# Mutating a minibinder against a Lichenihabitans response regulator

The target was a response regulator from Lichenihabitans, possibly just one domain of it.

Target sequence: MDVRPTILVVDDEILLAEVACDIIDSAGMKAVFRRSIADALSYMAEHADNTVALFTDINLTSPMSGIELAVYVAEEWPHVAICVTSGISLDRPTRIPDKASFLTKPWRHEDILVFAETACGQPKAAG

Starting binder: PRRIARIFMRILDEALERYARRRRRAGRRRGRGRRRRRAARRLREQIEGLGDATELAVARVFQYLAVFLNYLDPAVTPERLAELIRREQ

This is the structural model for those sequences.
Amino acid sequence: MDVRPTILVVDDEILLAEVACDIIDSAGMKAVFRRSIADALSYMAEHADNTVALFTDINLTSPMSGIELAVYVAEEWPHVAICVTSGISLDRPTRIPDKASFLTKPWRHEDILVFAETACGQPKAAG
Amino acid sequence: PRRIARIFMRILDEALERYARRRRRAGRRRGRGRRRRRAARRLREQIEGLGDATELAVARVFQYLAVFLNYLDPAVTPERLAELIRREQ
Repeated sequence: MDVRPTILVVDDEILLAEVACDIIDSAGMKAVFRRSIADALSYMAEHADNTVALFTDINLTSPMSGIELAVYVAEEWPHVAICVTSGISLDRPTRIPDKASFLTKPWRHEDILVFAETACGQPKAAG
Repeated sequence: PRRIARIFMRILDEALERYARRRRRAGRRRGRGRRRRRAARRLREQIEGLGDATELAVARVFQYLAVFLNYLDPAVTPERLAELIRREQ
């Protein structure tokens, strides 16, 4: 039974999602990958208690955008940290949740690590 | 498009060989990194598919390559990759 804190990765570009998941796994956290908003919401409906973060692309092939997913998750599960990524926009979208971070592609592996570690409570939070 | 694909493929192959050498020097076992190997395979497929001339497709595959190479070696930033590709052209 895997009880590690889970980070949900949502991106329809499988290559990028696999890299993000590998980075998360290598940091000792559990990565779960979903390709669509519907599948992401199904996952959250069953697993939100152990899910600490959402890492989602804006441009998903679905009627709802990743921004709308981020807004919904922020409202429904306030404990979930959110990062929104884009390969198109250079500027932070005004409609993503205030608490969400924004990351342009190509991102660096360190960007993923910092987000994941922050969402799980920083290793240096022993103060 | 075919020239850029060969440049991308050569850069990817060299990065993977350097990564493998570093792992051997660190005593790490081969066979770990199932996601990494799958990502590398998908990246090869994307590079091989650059037979078309669209700038959008090349930019997308550049993003994939930049993300993957930086994961293999944090010193390889997207900016350094862009510079390397420019020199190869």

All structures here were predicted, and every effect on binding was judged from a model's assessment of the interface, not measured.

## Round 1: R to K at position 38, V to A at position 67

Together, these mutations scored far below the starting sequence. In the binder's second helix, R38 had formed a salt bridge with target E18, which lysine only grazed. In the third helix, V67 had nestled against target L16, V19, P106 and W107, while alanine reached only W107. New polar contacts from binder R36 and N70 did not compensate, and this round alone could not apportion the blame.

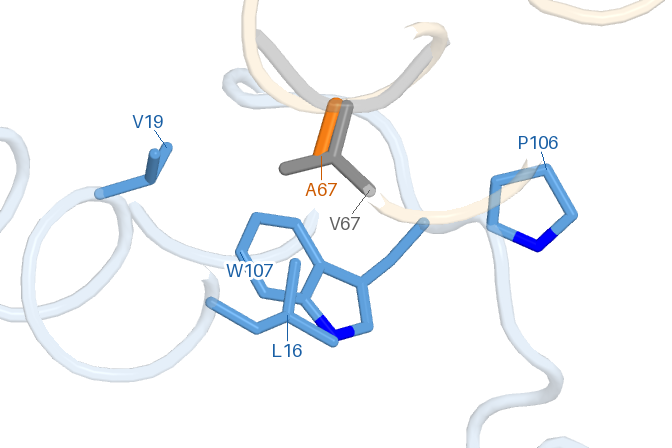
V to A at position 67 near target L16, V19, P106 and W107, with the old side chain gray, the new one orange and target residues blue. These views use one predicted model apiece and draw its polar contacts as dashes; the text goes by what most predictions agree on, which may be fewer bonds.

## Round 2: E to Y at position 79

Tyrosine in the binder's fourth helix left computed binding about level. E79 had paired with R108 on a target loop, whereas Y79 found no lasting partner. That salt bridge appeared dispensable.

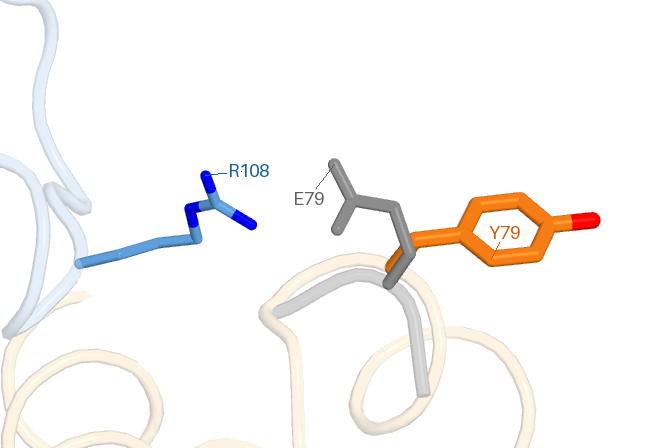
E to Y at position 79, with target R108.

## Round 3: V to A at position 67

With alanine as the only change, computed binding went down sharply. The binder again lost this position's contacts with target L16, V19 and P106, enough to account for the drop in round 1. Valine's two methyl groups probably filled a hydrophobic hollow between the target's helix and loop that alanine left partly empty.

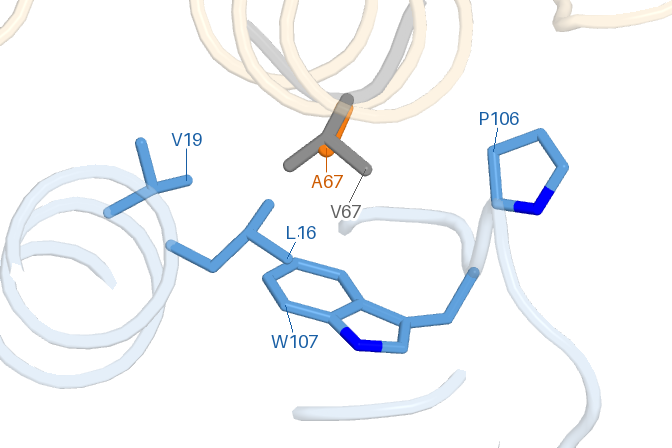
V to A at position 67 among target L16, V19, P106 and W107.

## Round 4: R to H at position 38

The histidine variant scored on a par with the parent sequence, still the starting design. Shorter and mostly uncharged, H38 only brushed target E18. The lost salt bridge apparently contributed little, perhaps because water competes well for exposed charges.

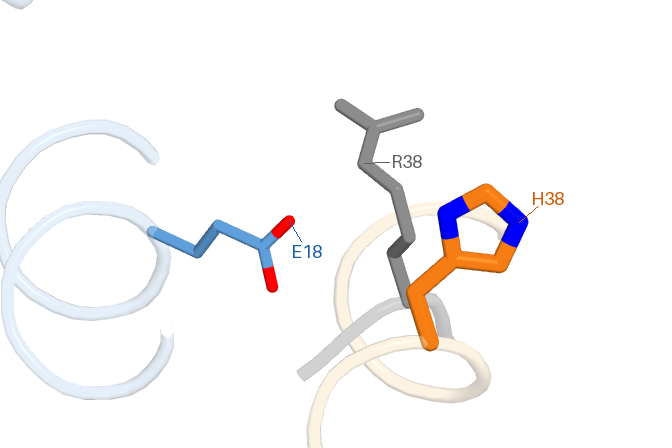
R to H at position 38, with target E18.

## Round 5: Y to Q at position 64

Glutamine in the third helix scored above the parent sequence and was carried forward. Y64 had hydrogen bonded to target E13 while leaning on E13, L15 and L16. Q64 kept the hydrogen bond and both leucine contacts but no longer pressed against E13, and binder R60 now settled against that glutamate. The slimmer side chain may have made room for arginine to approach the negative charge.

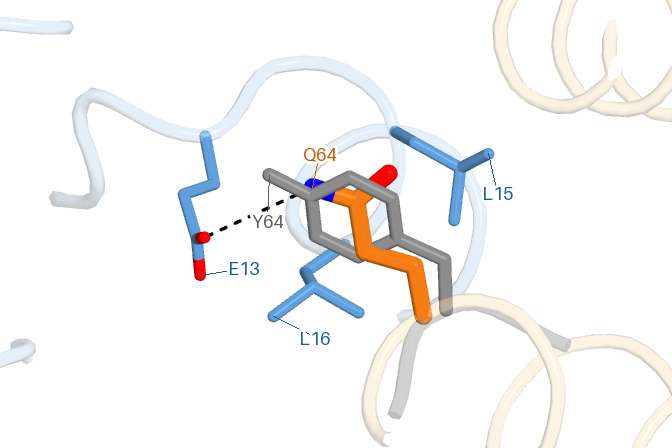
Y to Q at position 64 beside target E13, L15 and L16.

## Round 6: R to Q at position 42, N to E at position 70

This pair was expected to hurt binding and was dropped. In the second helix, R42 had lain along target I14, L15 and E18, forming a salt bridge with E18; glutamine retained only I14. In the third helix, E70 kept asparagine's hydrogen bond to the backbone of target H109, lost another to that histidine, and gained a salt bridge with target R108. Either mutation could have caused the decline.

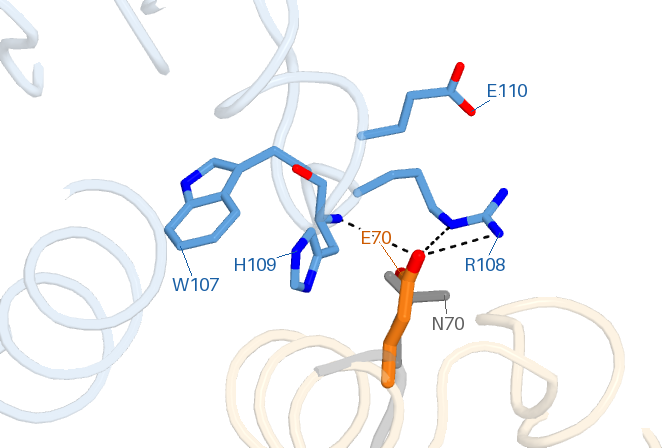
N to E at position 70 near target W107, R108, H109 and E110.

## Round 7: R to F at position 60

Computed binding went down with phenylalanine at this third-helix position. F60 still touched target E13 but could not reproduce arginine's salt bridge, and binder Q63 lost contact with target P106. A bulky nonpolar ring was probably a poor neighbor for the carboxylate, so the parent sequence kept R60.

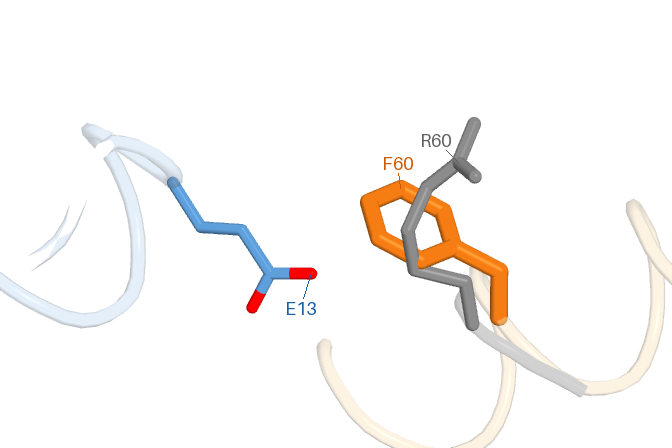
R to F at position 60, with target E13.

## Round 8: R to L at position 35, N to Q at position 70

The double mutant scored about the same as the parent sequence. In the second helix, R35 had touched target C21 and D22 and formed a salt bridge with D25; leucine rested against E18 and D22 instead. Q70 stayed against target R108 and hydrogen bonded to the backbones of W107 and H109, suggesting that a longer amide could also serve this loop. Elsewhere, binder L56 reached target I88 while binder P78 left R108. Neither mutation was kept.

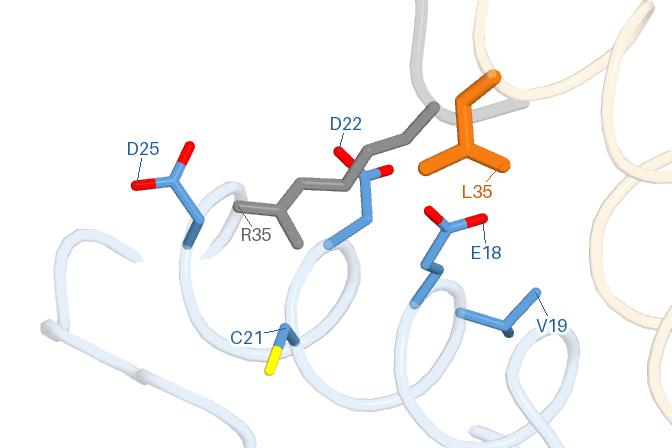
R to L at position 35 near target E18, V19, C21, D22 and D25.

## Round 9: A to Y at position 39, R to T at position 60

These mutations were expected to make little difference to binding. In the second helix, A39 had touched only target L15, while tyrosine extended to E18, V19 and D22, hydrogen bonding to the aspartate. T60 gave up the salt bridge and hardly reached target E13. Binder R35 also lost its bridge to target D25, and R42 its contact with I14. Gains may have offset losses, or small, polar threonine may simply have suited position 60 better than phenylalanine had.

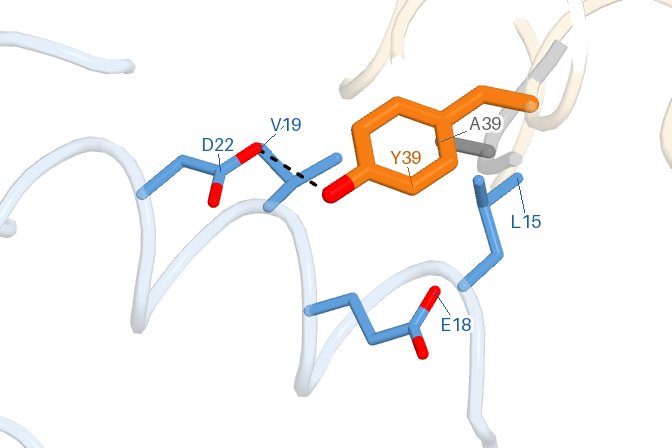
A to Y at position 39 beside target L15, E18, V19 and D22.

## Round 10: R to Y at position 38, P to Y at position 74

The two tyrosines scored far below the parent sequence. Y38 scarcely met target E18, and Y74, in a binder loop, lost proline's contact with target H109. Binder N70 gained a backbone hydrogen bond, but R42, R60 and Q63 all lost interactions. Since histidine had shed the position 38 salt bridge harmlessly, a loop deprived of its rigid proline was a plausible cause, although a clash from Y38 could not be excluded.

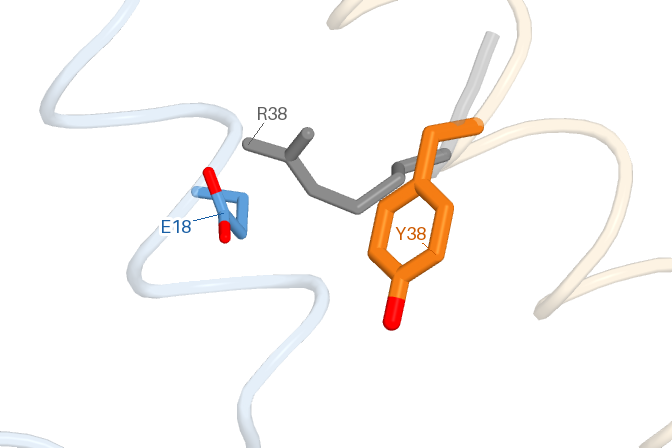
R to Y at position 38, with target E18.

## Round 11: A to I at position 39

Computed binding held steady with isoleucine. The larger side chain reached beyond target L15 to E18 and V19, and binder R36 gained a salt bridge with target D22. There was evidently room here, but the added contact brought no predicted benefit, and the mutation was not kept.

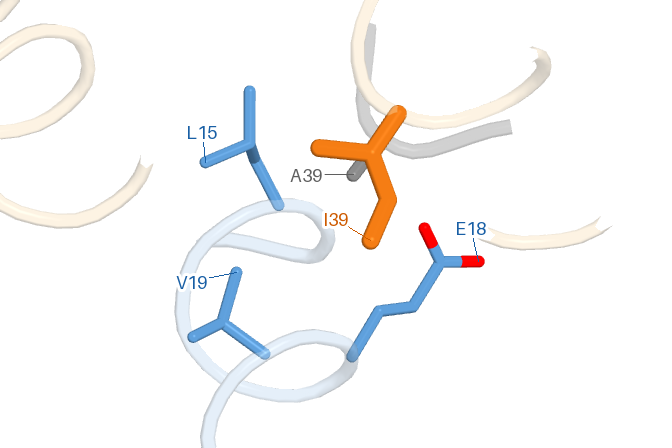
A to I at position 39 beside target L15, E18 and V19.

## Round 12: A to L at position 39, E to L at position 88

The two leucines were expected to help binding, and this variant became the parent sequence. L39 kept the contact with target L15 and added E18. Position 88, in the fourth helix, had no consistent target contact before or after. Meanwhile, the binder lost the salt bridges from R35 to target D25 and from R42 to E18, along with the hydrogen bond from Q64 to E13.

Leucine suits a helix better than isoleucine and may have fitted well at position 39, or L88 may have acted through the binder's own fold. Neither was tested alone, and the contacts did not explain the gain.

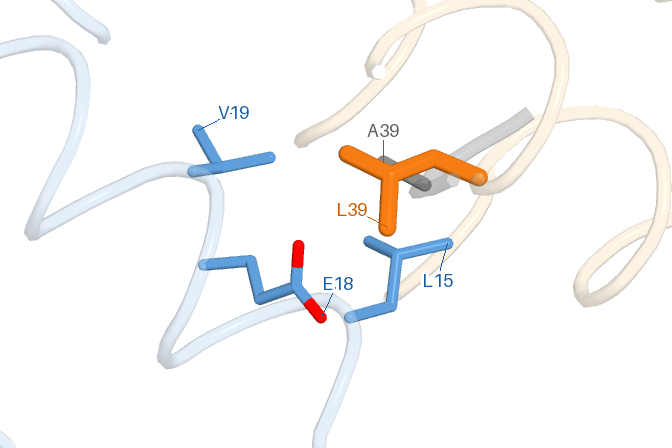
A to L at position 39 near target L15, E18 and V19.

## Round 13: R to P at position 29

Proline in this binder loop scored level with the new parent sequence. Neither residue engaged the target in a sustained way, and the loop seemed to tolerate a stiffer backbone.

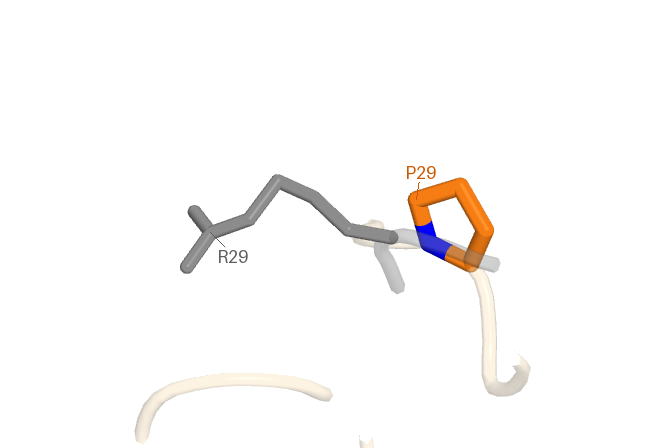
R to P at position 29, with no target residue close enough to draw.

## Round 14: V to I at position 67

Isoleucine was expected neither to help nor to hurt. It preserved valine's contacts with target L16, V19, P106 and W107. Nearby, binder Q64 regained its hydrogen bond to target E13 while R60 stopped resting against it. Set beside the alanine result, this suggested that valine was already large enough to fill the hollow, and it stayed.

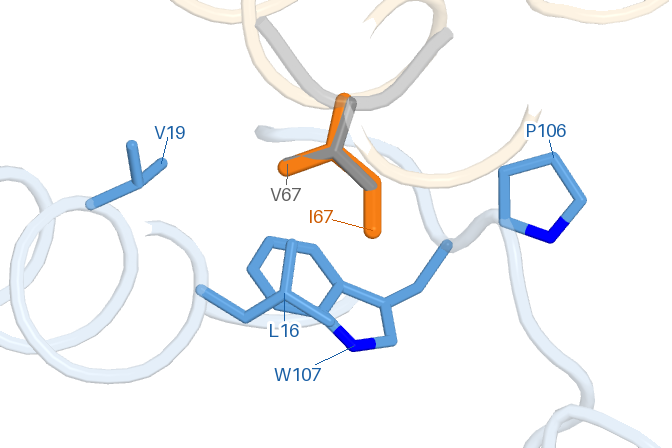
V to I at position 67 among target L16, V19, P106 and W107.

## Round 15: R to W at position 42, N to T at position 70

This combination scored below the parent sequence. Tryptophan traded arginine's contact with target I14 for L15. T70 only skimmed target W107, R108 and H109, losing the hydrogen bond to the H109 backbone, probably because its hydroxyl could not reach as far as an amide. Binder Q64 picked up target L16, to no avail. As in round 6, the effects of positions 42 and 70 could not be separated.

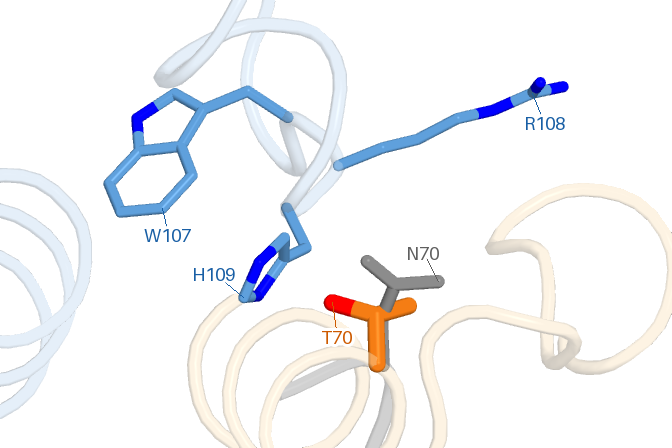
N to T at position 70 near target W107, R108 and H109.

## Round 16: A to H at position 59

Histidine in the third helix made no real difference to computed binding. Alanine had stood clear of the target, and H59 made only glancing contact with target G87, while binder Q63 gained a hydrogen bond to the backbone of target K105. Position 59 seemed too peripheral to matter much.

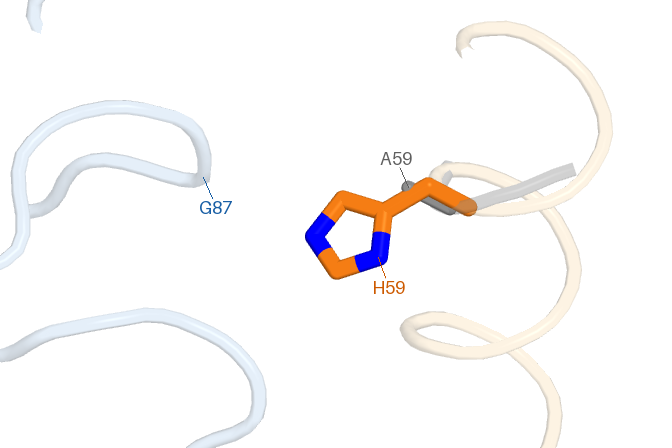
A to H at position 59, with target G87.

## Round 17: Q to K at position 46

The lysine variant scored much like the parent sequence and was not adopted. Q46, in the second helix, had lacked a regular partner, whereas K46 formed a salt bridge with target E13. Binder Q64 gained contacts with target E13 and L16, but R60 no longer lay against E13. The two positive side chains may have been competing for one glutamate.

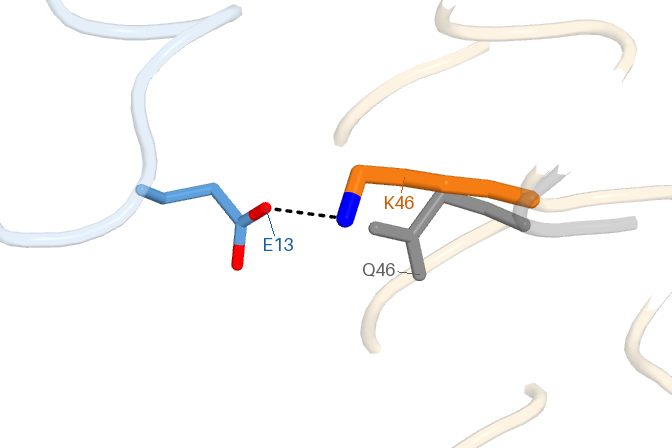
Q to K at position 46, with target E13.

## What this target wants from a binder

The best design came from round 12. It carried Y to Q at position 64, A to L at position 39 and E to L at position 88, and it scored above the starting sequence with a confidently predicted interface.

Final binder: PRRIARIFMRILDEALERYARRRRRAGRRRGRGRRRRRLARRLREQIEGLGDATELAVARVFQQLAVFLNYLDPAVTPERLAELIRRLQ

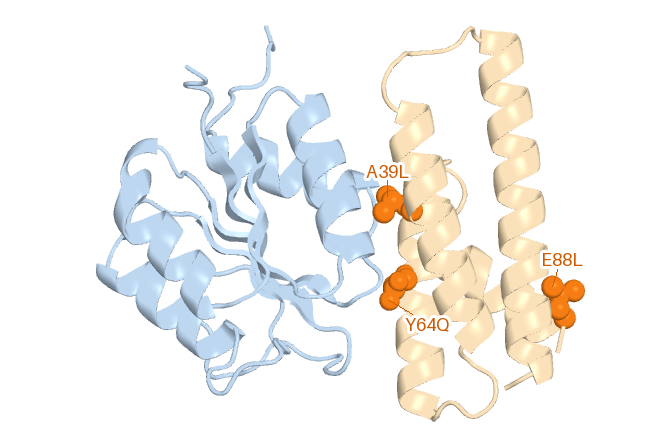
The final complex, with the target pale blue, the binder pale orange and side chains that differ from the start as orange spheres.

Above all, the predictions favor a branched hydrophobic side chain, valine or isoleucine, at binder position 67, facing target L16, V19, P106 and W107. Around it, binder F62, Q63, A66 and P78 met target P106, and binder Y71 covered target V19 and I23 while hydrogen bonding to D22. These surrounding positions were never varied, so their importance rests on the modelled structure alone.

Near target E13, the predictions favor glutamine over tyrosine at binder position 64, and arginine over phenylalanine at 60. Paired mutations give more tentative support to an amide at 70 that reaches the backbone of target H109, to keeping R42 and P74, and to leucine at 39, beside target L15, together with leucine at 88.

The predictions argue against shrinking position 67 to alanine, placing a nonpolar ring against target E13, or combining tyrosines at 38 and 74. They also give little reason to chase extra salt bridges: removing one at binder position 38 or 79, or adding one at 46, left computed binding essentially unchanged.